The starting design is a 72-residue minibinder directed at an SMI1/KNR4 family protein from Pseudomonadota. All structures and binding outcomes here are computed by a model; none comes from an experiment.

Target sequence: MNSFDVIPNKRPEQNGGLAADVWPELGEDFVLNQFYRNYSGAEGWLGEGYFAVWTRQEISKFKEPNFLAYPEEYHFFASDGGGTQFGFFVRDGEVLFLSAPDIGGENDIRILGKWPDLLKAIKLGDYI

Starting design: MLTEKQKAYLAAQQLVEERQREKPSRNAYPAAFRLVRYRIVGDDERAQEARDILIAAGREDLVEELEALFDA

Predicted structure:
């Protein structure tokens, strides 16, 4: 099963993978680097949760607002279209995906697990 | 301590959540949160796109309420 098959309404990447990786330090096998080589973004319902995967430009823009007051090691790339955003951080060489309120702090972060765990949490609506 | 932008965002979030409970819509309210995000970051073009989606969905009332929170 392709890691991206369940993601709704994926938009093809215009340059066919000529764009630089978003997180080159995490390697070519990092799932989001693979996603952004093939797709510019995605948006729609995944079961009970809305999953809006931001474009490269949106990732950059949404880092700037003061209402996203999380430490720099947390990297956000998606929204539930409601007030929760999805991201990841690296701990001991391992990428862990998470959810967090748009306005909040480190204590409000919920670790969801690996990429499949993130998708499952969104599909079940169980990420808050 | 919350910044003025954070206070406006929370007020907008509460408003959208109240309207979602009153009249659920799977498609209108993601656009409402998009409008709020783009207003906070100051991207007028993307904010207008979100506004257009809401207007097309018959929710200009929500656009007016949300804009009022930011135009103080």
């Amino acid at each position: 099963m392709n890691s991206f098959d369940v993601i709704p309404n994926k938009r093809p990447e215009q340059n066919g993978g000529l764009a630089a990786d978003v997180w080159p330090e995490l390697g070519e096998d990092f799932v989001l680097n693979q996603f952004y080589r093939n797709y510019s973004g995605a948006e729609g319902w995944l079961g009970e949760g809305y999953f809006a995967v931001w474009t490269r430009q949106e990732i950059s823009k949404f880092k700037e607002p003061n209402f996203l007051a999380y430490p720099e090691e947390y990297h956000f790339f998606a929204s539930d279209g409601g007030g929760t955003q999805f991201g990841f951080f690296v701990r001991d060489g391992e990428v862990l995906f998470l959810s967090a309120p748009d306005i909040g702090g480190e204590n409000d972060i919920r670790i969801l697990g690996k990429w499949p765990d993130l998708l499952k949490a969104i599909k079940l609506g169980d990420y808050i | 301590m919350l910044t003025e932008k954070q206070k406006a965002y929370l007020a907008a979030q509460q408003l959208v959540e109240e309207r979602q409970r009153e009249k659920p819509s799977r498609n209108a309210y993601p656009a409402a949160f998009r409008l709020v995000r783009y207003r906070i970051v100051g991207d007028d073009e993307r904010a207008q796109e979100a506004r257009d989606i809401l207007i097309a969905a018959g929710r200009e009332d929500l656009v007016e309420e949300l804009e009022a929170l930011f135009d103080a």

The binder rests on the target mainly through two helices. On helix 1, Q6, Y9 and L10 gather around target I103, and Y9 donates a hydrogen bond to target D102. Helix 2 runs from target Y50, past G81 and G82, to F62 and F67, while binder R34, R37 and D43 form salt bridges with target E43, D102 and K61, respectively. Each step edits the parent sequence, the best design so far, and is compared with it.

## Step 1: Helices 1, 2 and 4

Together, L15->V/F33->Y/V36->I/L69->I are predicted to boost binding. Only position 33 touches the target steadily: phenylalanine lies against target G81 and G82, and tyrosine extends to G83. Glycines leave their backbone exposed, which suits a flat ring with a polar tip. That may explain the gain, but no edit is tested alone. All four enter the parent sequence.

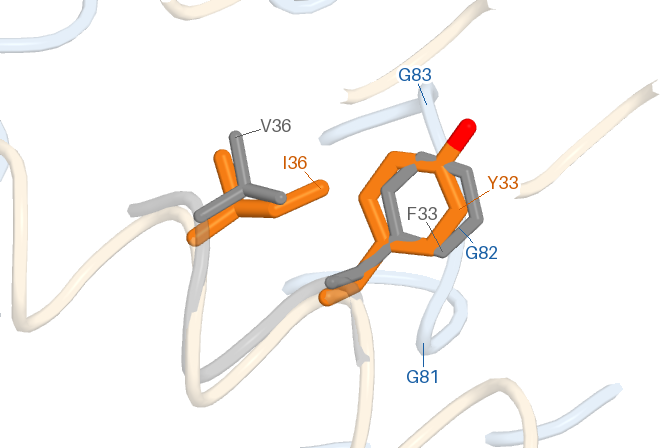
F33->Y and V36->I are shown with target G81, G82 and G83, with old side chains gray, new ones orange and target residues blue. Here and below, any dashes link polar atoms that lie close in one sampled model; the discussion ignores those that don't recur across predictions.

## Step 2: Position 41

With V41->E, predicted affinity falls sharply. Valine, on helix 2, contacts target K61 and F62, whereas glutamate keeps only K61. The opposite charges form no salt bridge, and losing nonpolar contact with the ring probably accounts for the cost.

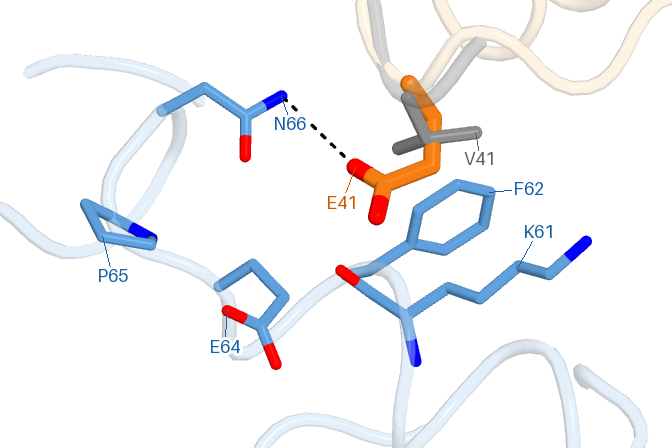
V41->E is shown near target K61, F62 and P65.

## Step 3: Position 30

P30->Q underperforms badly in silico. Glutamine still meets target Y50, but the binder shifts. Its Q13 gains a hydrogen bond to target D102, while Q6 loses target I103 and Y33 loses target G83. Compact, rigid proline may set how helix 2 sits.

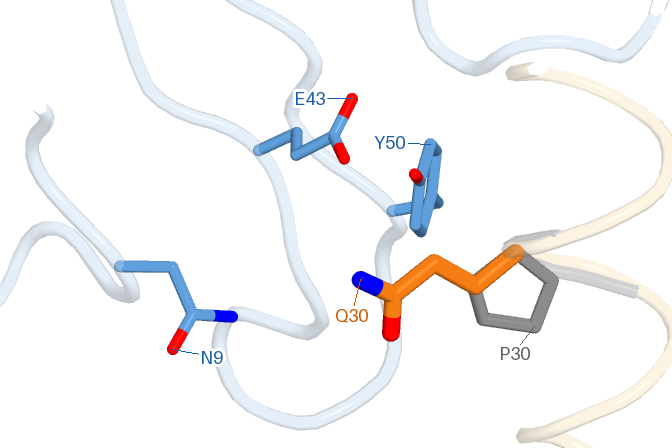
P30->Q is shown near target E43 and Y50, with the old binder superimposed on the new pose.

## Step 4: Position 6

Q6->L is predicted to diminish binding. Glutamine on helix 1 touches both target F67 and I103, and leucine reaches only I103. Despite the nonpolar neighbors, the unbranched stem and amide tip seem the better fit.

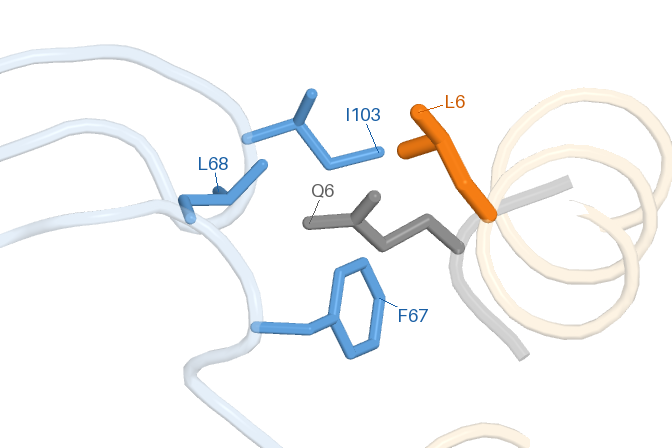
Q6->L appears beside target F67, L68 and I103.

## Step 5: Position 9

After Y9->K, the design is far less likely to bind, by the model. Tyrosine lies against target D102 and I103 and hydrogen-bonds to the aspartate. Lysine could in principle pair with that acid, yet the binder can no longer be placed reliably. Charge apparently cannot replace the ring and hydroxyl.

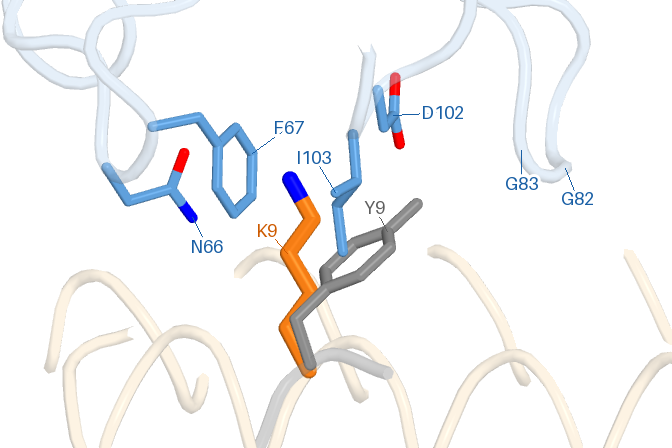
Y9->K is drawn among target F67, D102 and I103.

## Step 6: Position 41

V41->L greatly reduces predicted binding. The model finds no dependable arrangement for the complex, so there are no new contacts to compare. Leucine is nonpolar like valine but longer, which suggests that room beside target K61 and F62 is limited.

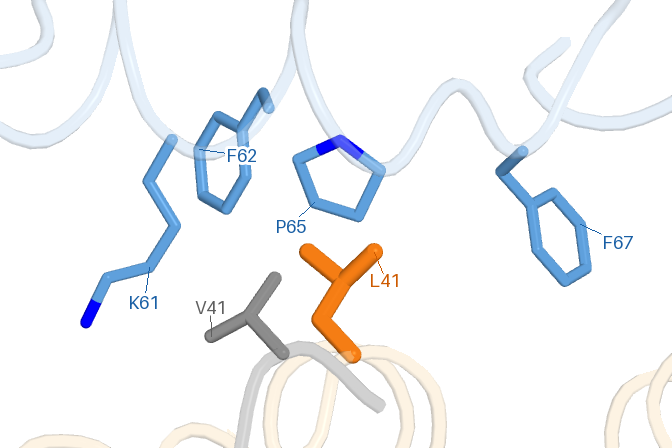
V41->L is shown with target K61, F62, P65 and F67.

## Step 7: Position 2

With L2->Y, predicted affinity rises. Leucine in the binder's N-terminal loop has no lasting target contact, but tyrosine reaches target I103. Binder T3 and Q6 also gain hydrogen bonds to the backbone of target N66 and F67, respectively. The larger ring may secure this end of the binder, and the edit is carried forward.

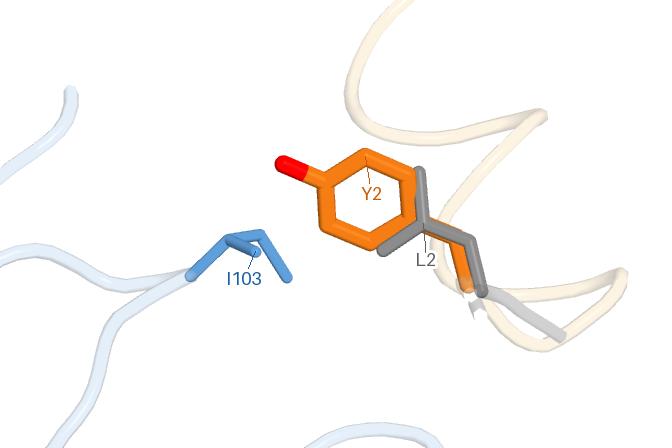
L2->Y is drawn next to target I103.

## Step 8: Position 9

Y9->F is predicted to diminish binding severely. The ring stays against target D102 and I103, but loses the hydrogen bond to D102 and its contact with target F67. The backbone hydrogen bonds made by binder T3 and Q6 vanish too, although binder R26 gains one to target G47. Since only a hydroxyl is removed, that group likely helps hold helix 1 in place.

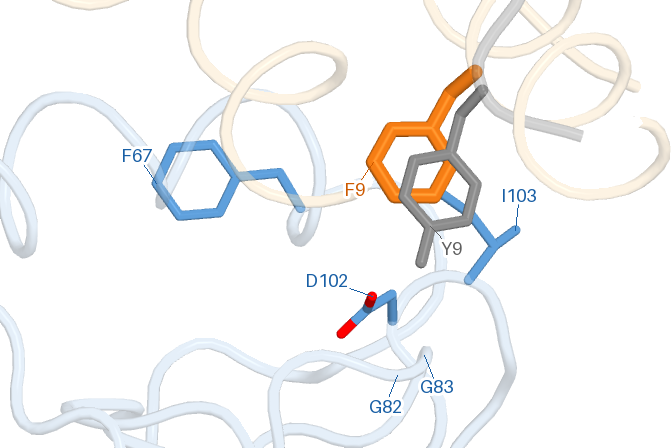
Y9->F appears with target F67, D102 and I103.

## Step 9: Position 9

For Y9->P, predicted binding is drastically reduced. The model cannot settle on a bound position. Proline offers neither an aromatic face for target F67 and I103 nor a donor for target D102, and it may also distort helix 1.

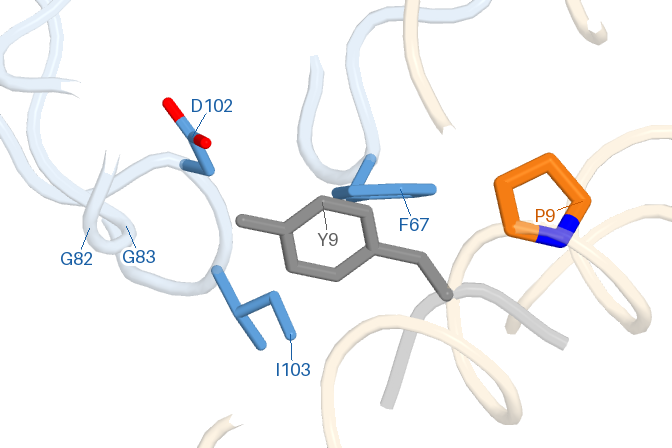
Y9->P is shown near target F67, D102 and I103.

## Step 10: Position 29

Y29->K strongly outperforms the parent sequence in silico. On helix 2, tyrosine only grazes target G81, and lysine only grazes G81 and G82. Binder K5 gains contact with target N66, while binder R26 and R37 lose hydrogen bonds to target W45 and S79. These contacts do not explain so large a gain, though positive charge may suit this acidic target. The edit joins the parent sequence.

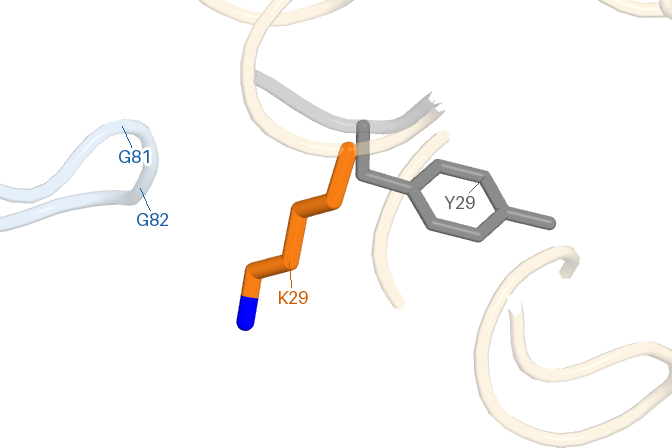
Y29->K is drawn beside target G81 and G82.

## Step 11: Position 33

Predicted affinity falls steeply with Y33->M. Methionine keeps target G81 and G82 but loses G83. A narrow, flexible chain probably covers this exposed backbone less well than a broad ring.

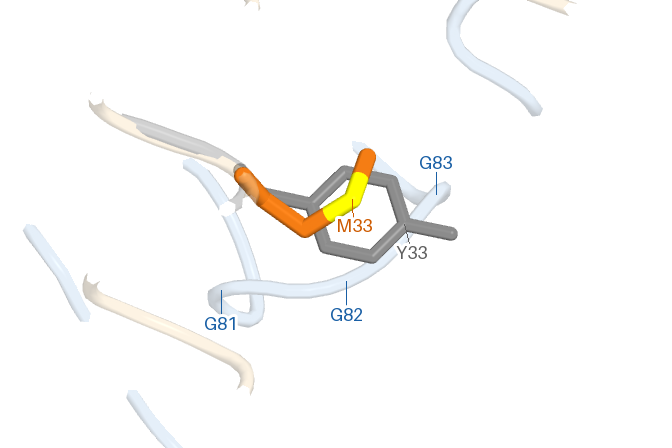
Y33->M is shown against target G81, G82 and G83.

## Step 12: Position 40

I40->A leaves predicted binding essentially unchanged. Alanine on helix 2 still touches target F67, and binder R37 and V41 now reach that ring too, perhaps making up for the lost bulk. Binder K29 gains firmer contact with target G82 as P30 loses target G81. The parent sequence retains isoleucine.

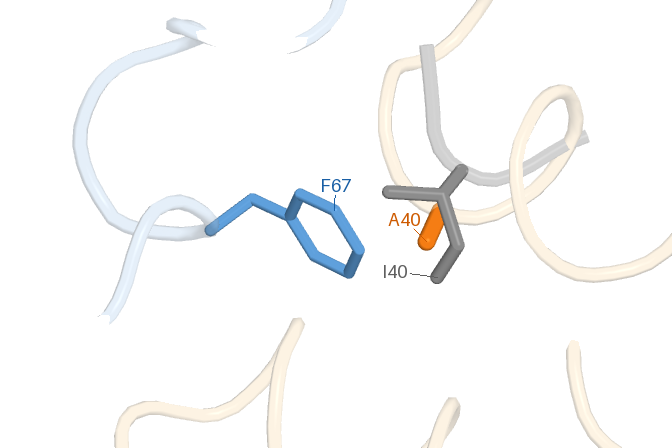
I40->A appears next to target F67.

## Step 13: Helices 2 and 3

The set K29->L/P30->L/Y33->E/R46->Y makes the design much less likely to bind, by the model. L29 merely brushes target G81, L30 spreads onto target E43 and A52, and Y46 newly engages target Q57 and K61. E33 trades the glycine contacts for a hydrogen bond to target S79, bringing its negative charge near target D102. The binder shifts, and its Y2 and T3 lose their contacts. Repulsion is a plausible contributor, but the edits cannot be separated.

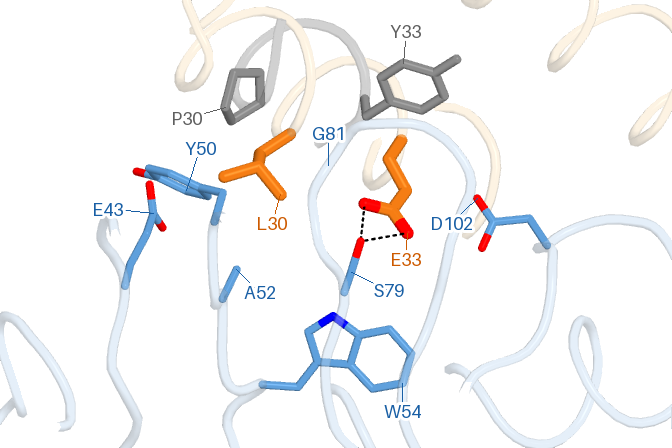
P30->L and Y33->E are shown with target E43, Y50, A52, S79, G81 and D102.

## Step 14: Helices 1 and 2 and a loop

With L10->G/P30->K/R34->L/D43->E, predicted binding is heavily reduced. No trustworthy complex emerges. Glycine removes the side chain that meets target I103, lysine replaces the proline at target Y50, and leucine cannot pair with target E43 and E58. Glutamate lengthens the partner of target K61. This result alone cannot assign the loss to any one edit.

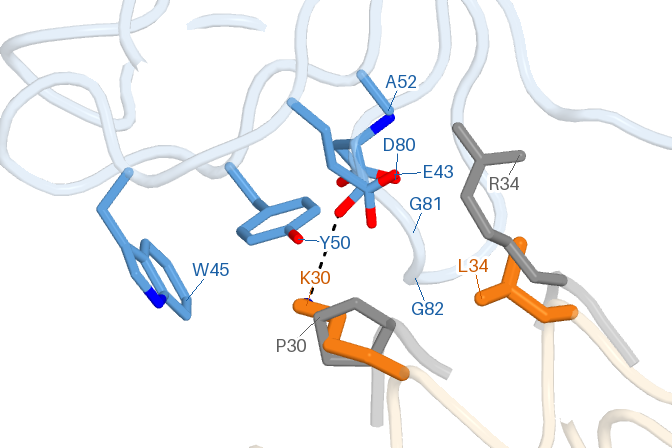
P30->K and R34->L are drawn near target E43, Y50 and G81.

## Step 15: Position 34

R34->L on its own leaves predicted affinity about level. Arginine's salt bridges to target E43 and E58 give way to faint contact with target E58 and F62. Such ion pairs may barely repay the cost of shedding water, and their loss alone does not explain step 14. Arginine stays in the parent sequence.

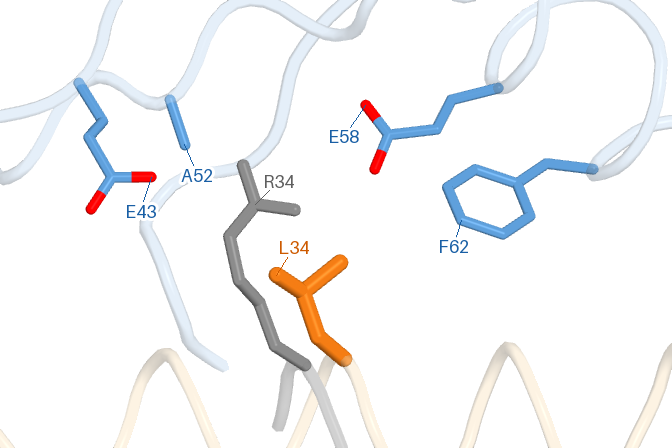
R34->L is shown with target E43, E58 and F62.

## Step 16: Position 9

Y9->Q underperforms in silico. Glutamine keeps target I103 but loses F67 and D102, and binder T3 and K5 lose their bonds to target N66 and E64. Like the other replacements, it fails to reproduce tyrosine's combination of ring and hydrogen bond. The contacts do not show why it costs less than phenylalanine.

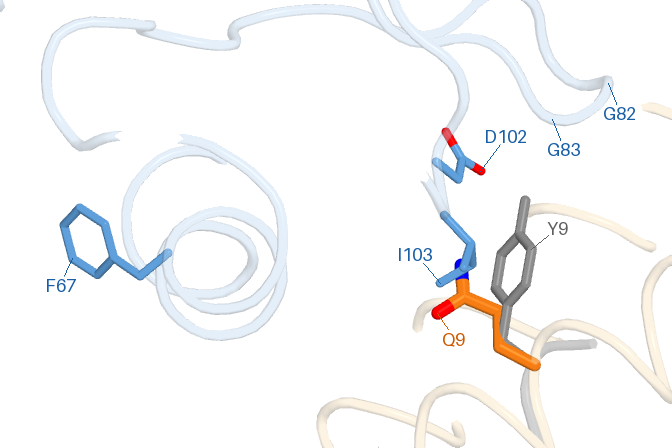
Y9->Q appears among target F67, D102 and I103.

## Step 17: Position 10

L10->V is predicted to diminish binding greatly. The shorter valine no longer holds contact with target I103, and binder T3 and K5 lose interactions with target N66. Leucine's reach seems necessary to keep helix 1 seated.

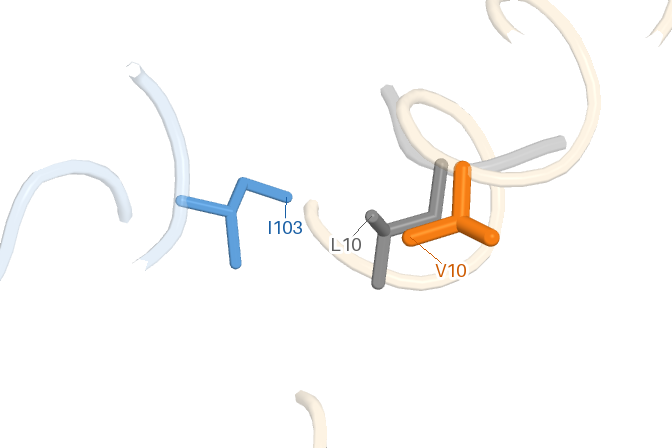
L10->V is drawn beside target I103.

## Step 18: Position 40

With I40->M, predicted affinity falls. Methionine still touches target F67, binder R37 gains that ring, and binder P30 loses target G81. Alanine causes these same changes without a penalty, so they do not explain the decline. The longer, more flexible chain may simply fit less well.

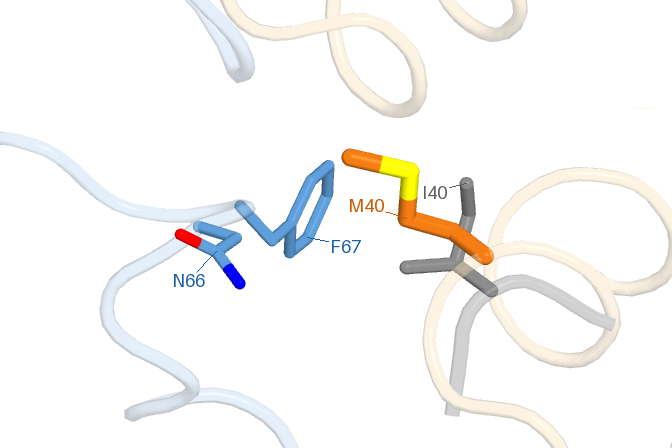
I40->M is shown near target N66 and F67.

## What the target asks of a binder

The best design is the parent sequence from step 10, carrying L2->Y/L15->V/Y29->K/F33->Y/V36->I/L69->I. It far outperforms the starting design in silico, and its interface is modelled with confidence.

Final design: MYTEKQKAYLAAQQVVEERQREKPSRNAKPAAYRLIRYRIVGDDERAQEARDILIAAGREDLVEELEAIFDA

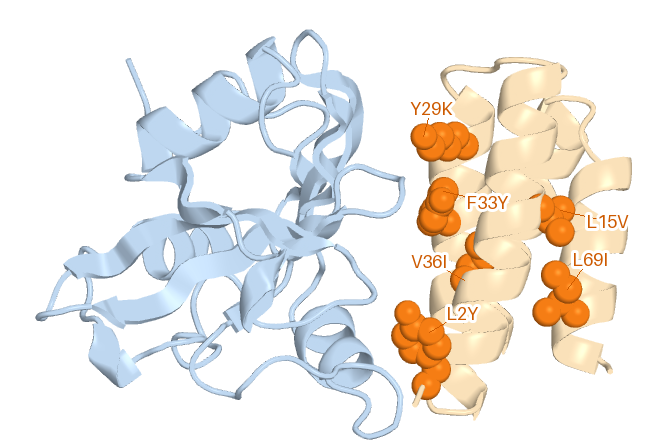
The whole final complex is shown with the target pale blue, the binder pale orange and side chains that differ from the start as orange spheres.

The predictions favor a binder that surrounds target I103 and the neighboring F67 and D102. Binder position 9 calls for tyrosine, with both ring and hydroxyl, and position 10 for a nonpolar side chain with leucine's reach. Tyrosine at 2 and glutamine at 6 complete the cluster, accompanied by hydrogen bonds to the backbone of target N66 and F67.

On binder helix 2, the model prefers proline at 30 against target Y50, tyrosine at 33 over target G81 to G83, and compact valine at 41 beside target F62. Lysine is strongly preferred to tyrosine at 29, for reasons the contacts leave open. Position 34 tolerates leucine, and position 40 tolerates alanine. Binder R37 and Y38 contact the target but are never varied, so their contribution is untested.

The predictions argue against replacing Y9, shortening L10, removing the ring at 33, or putting longer side chains at 30, 40 and 41. Acidic residues close to target D102 also look unpromising, although that evidence comes only from a combined step.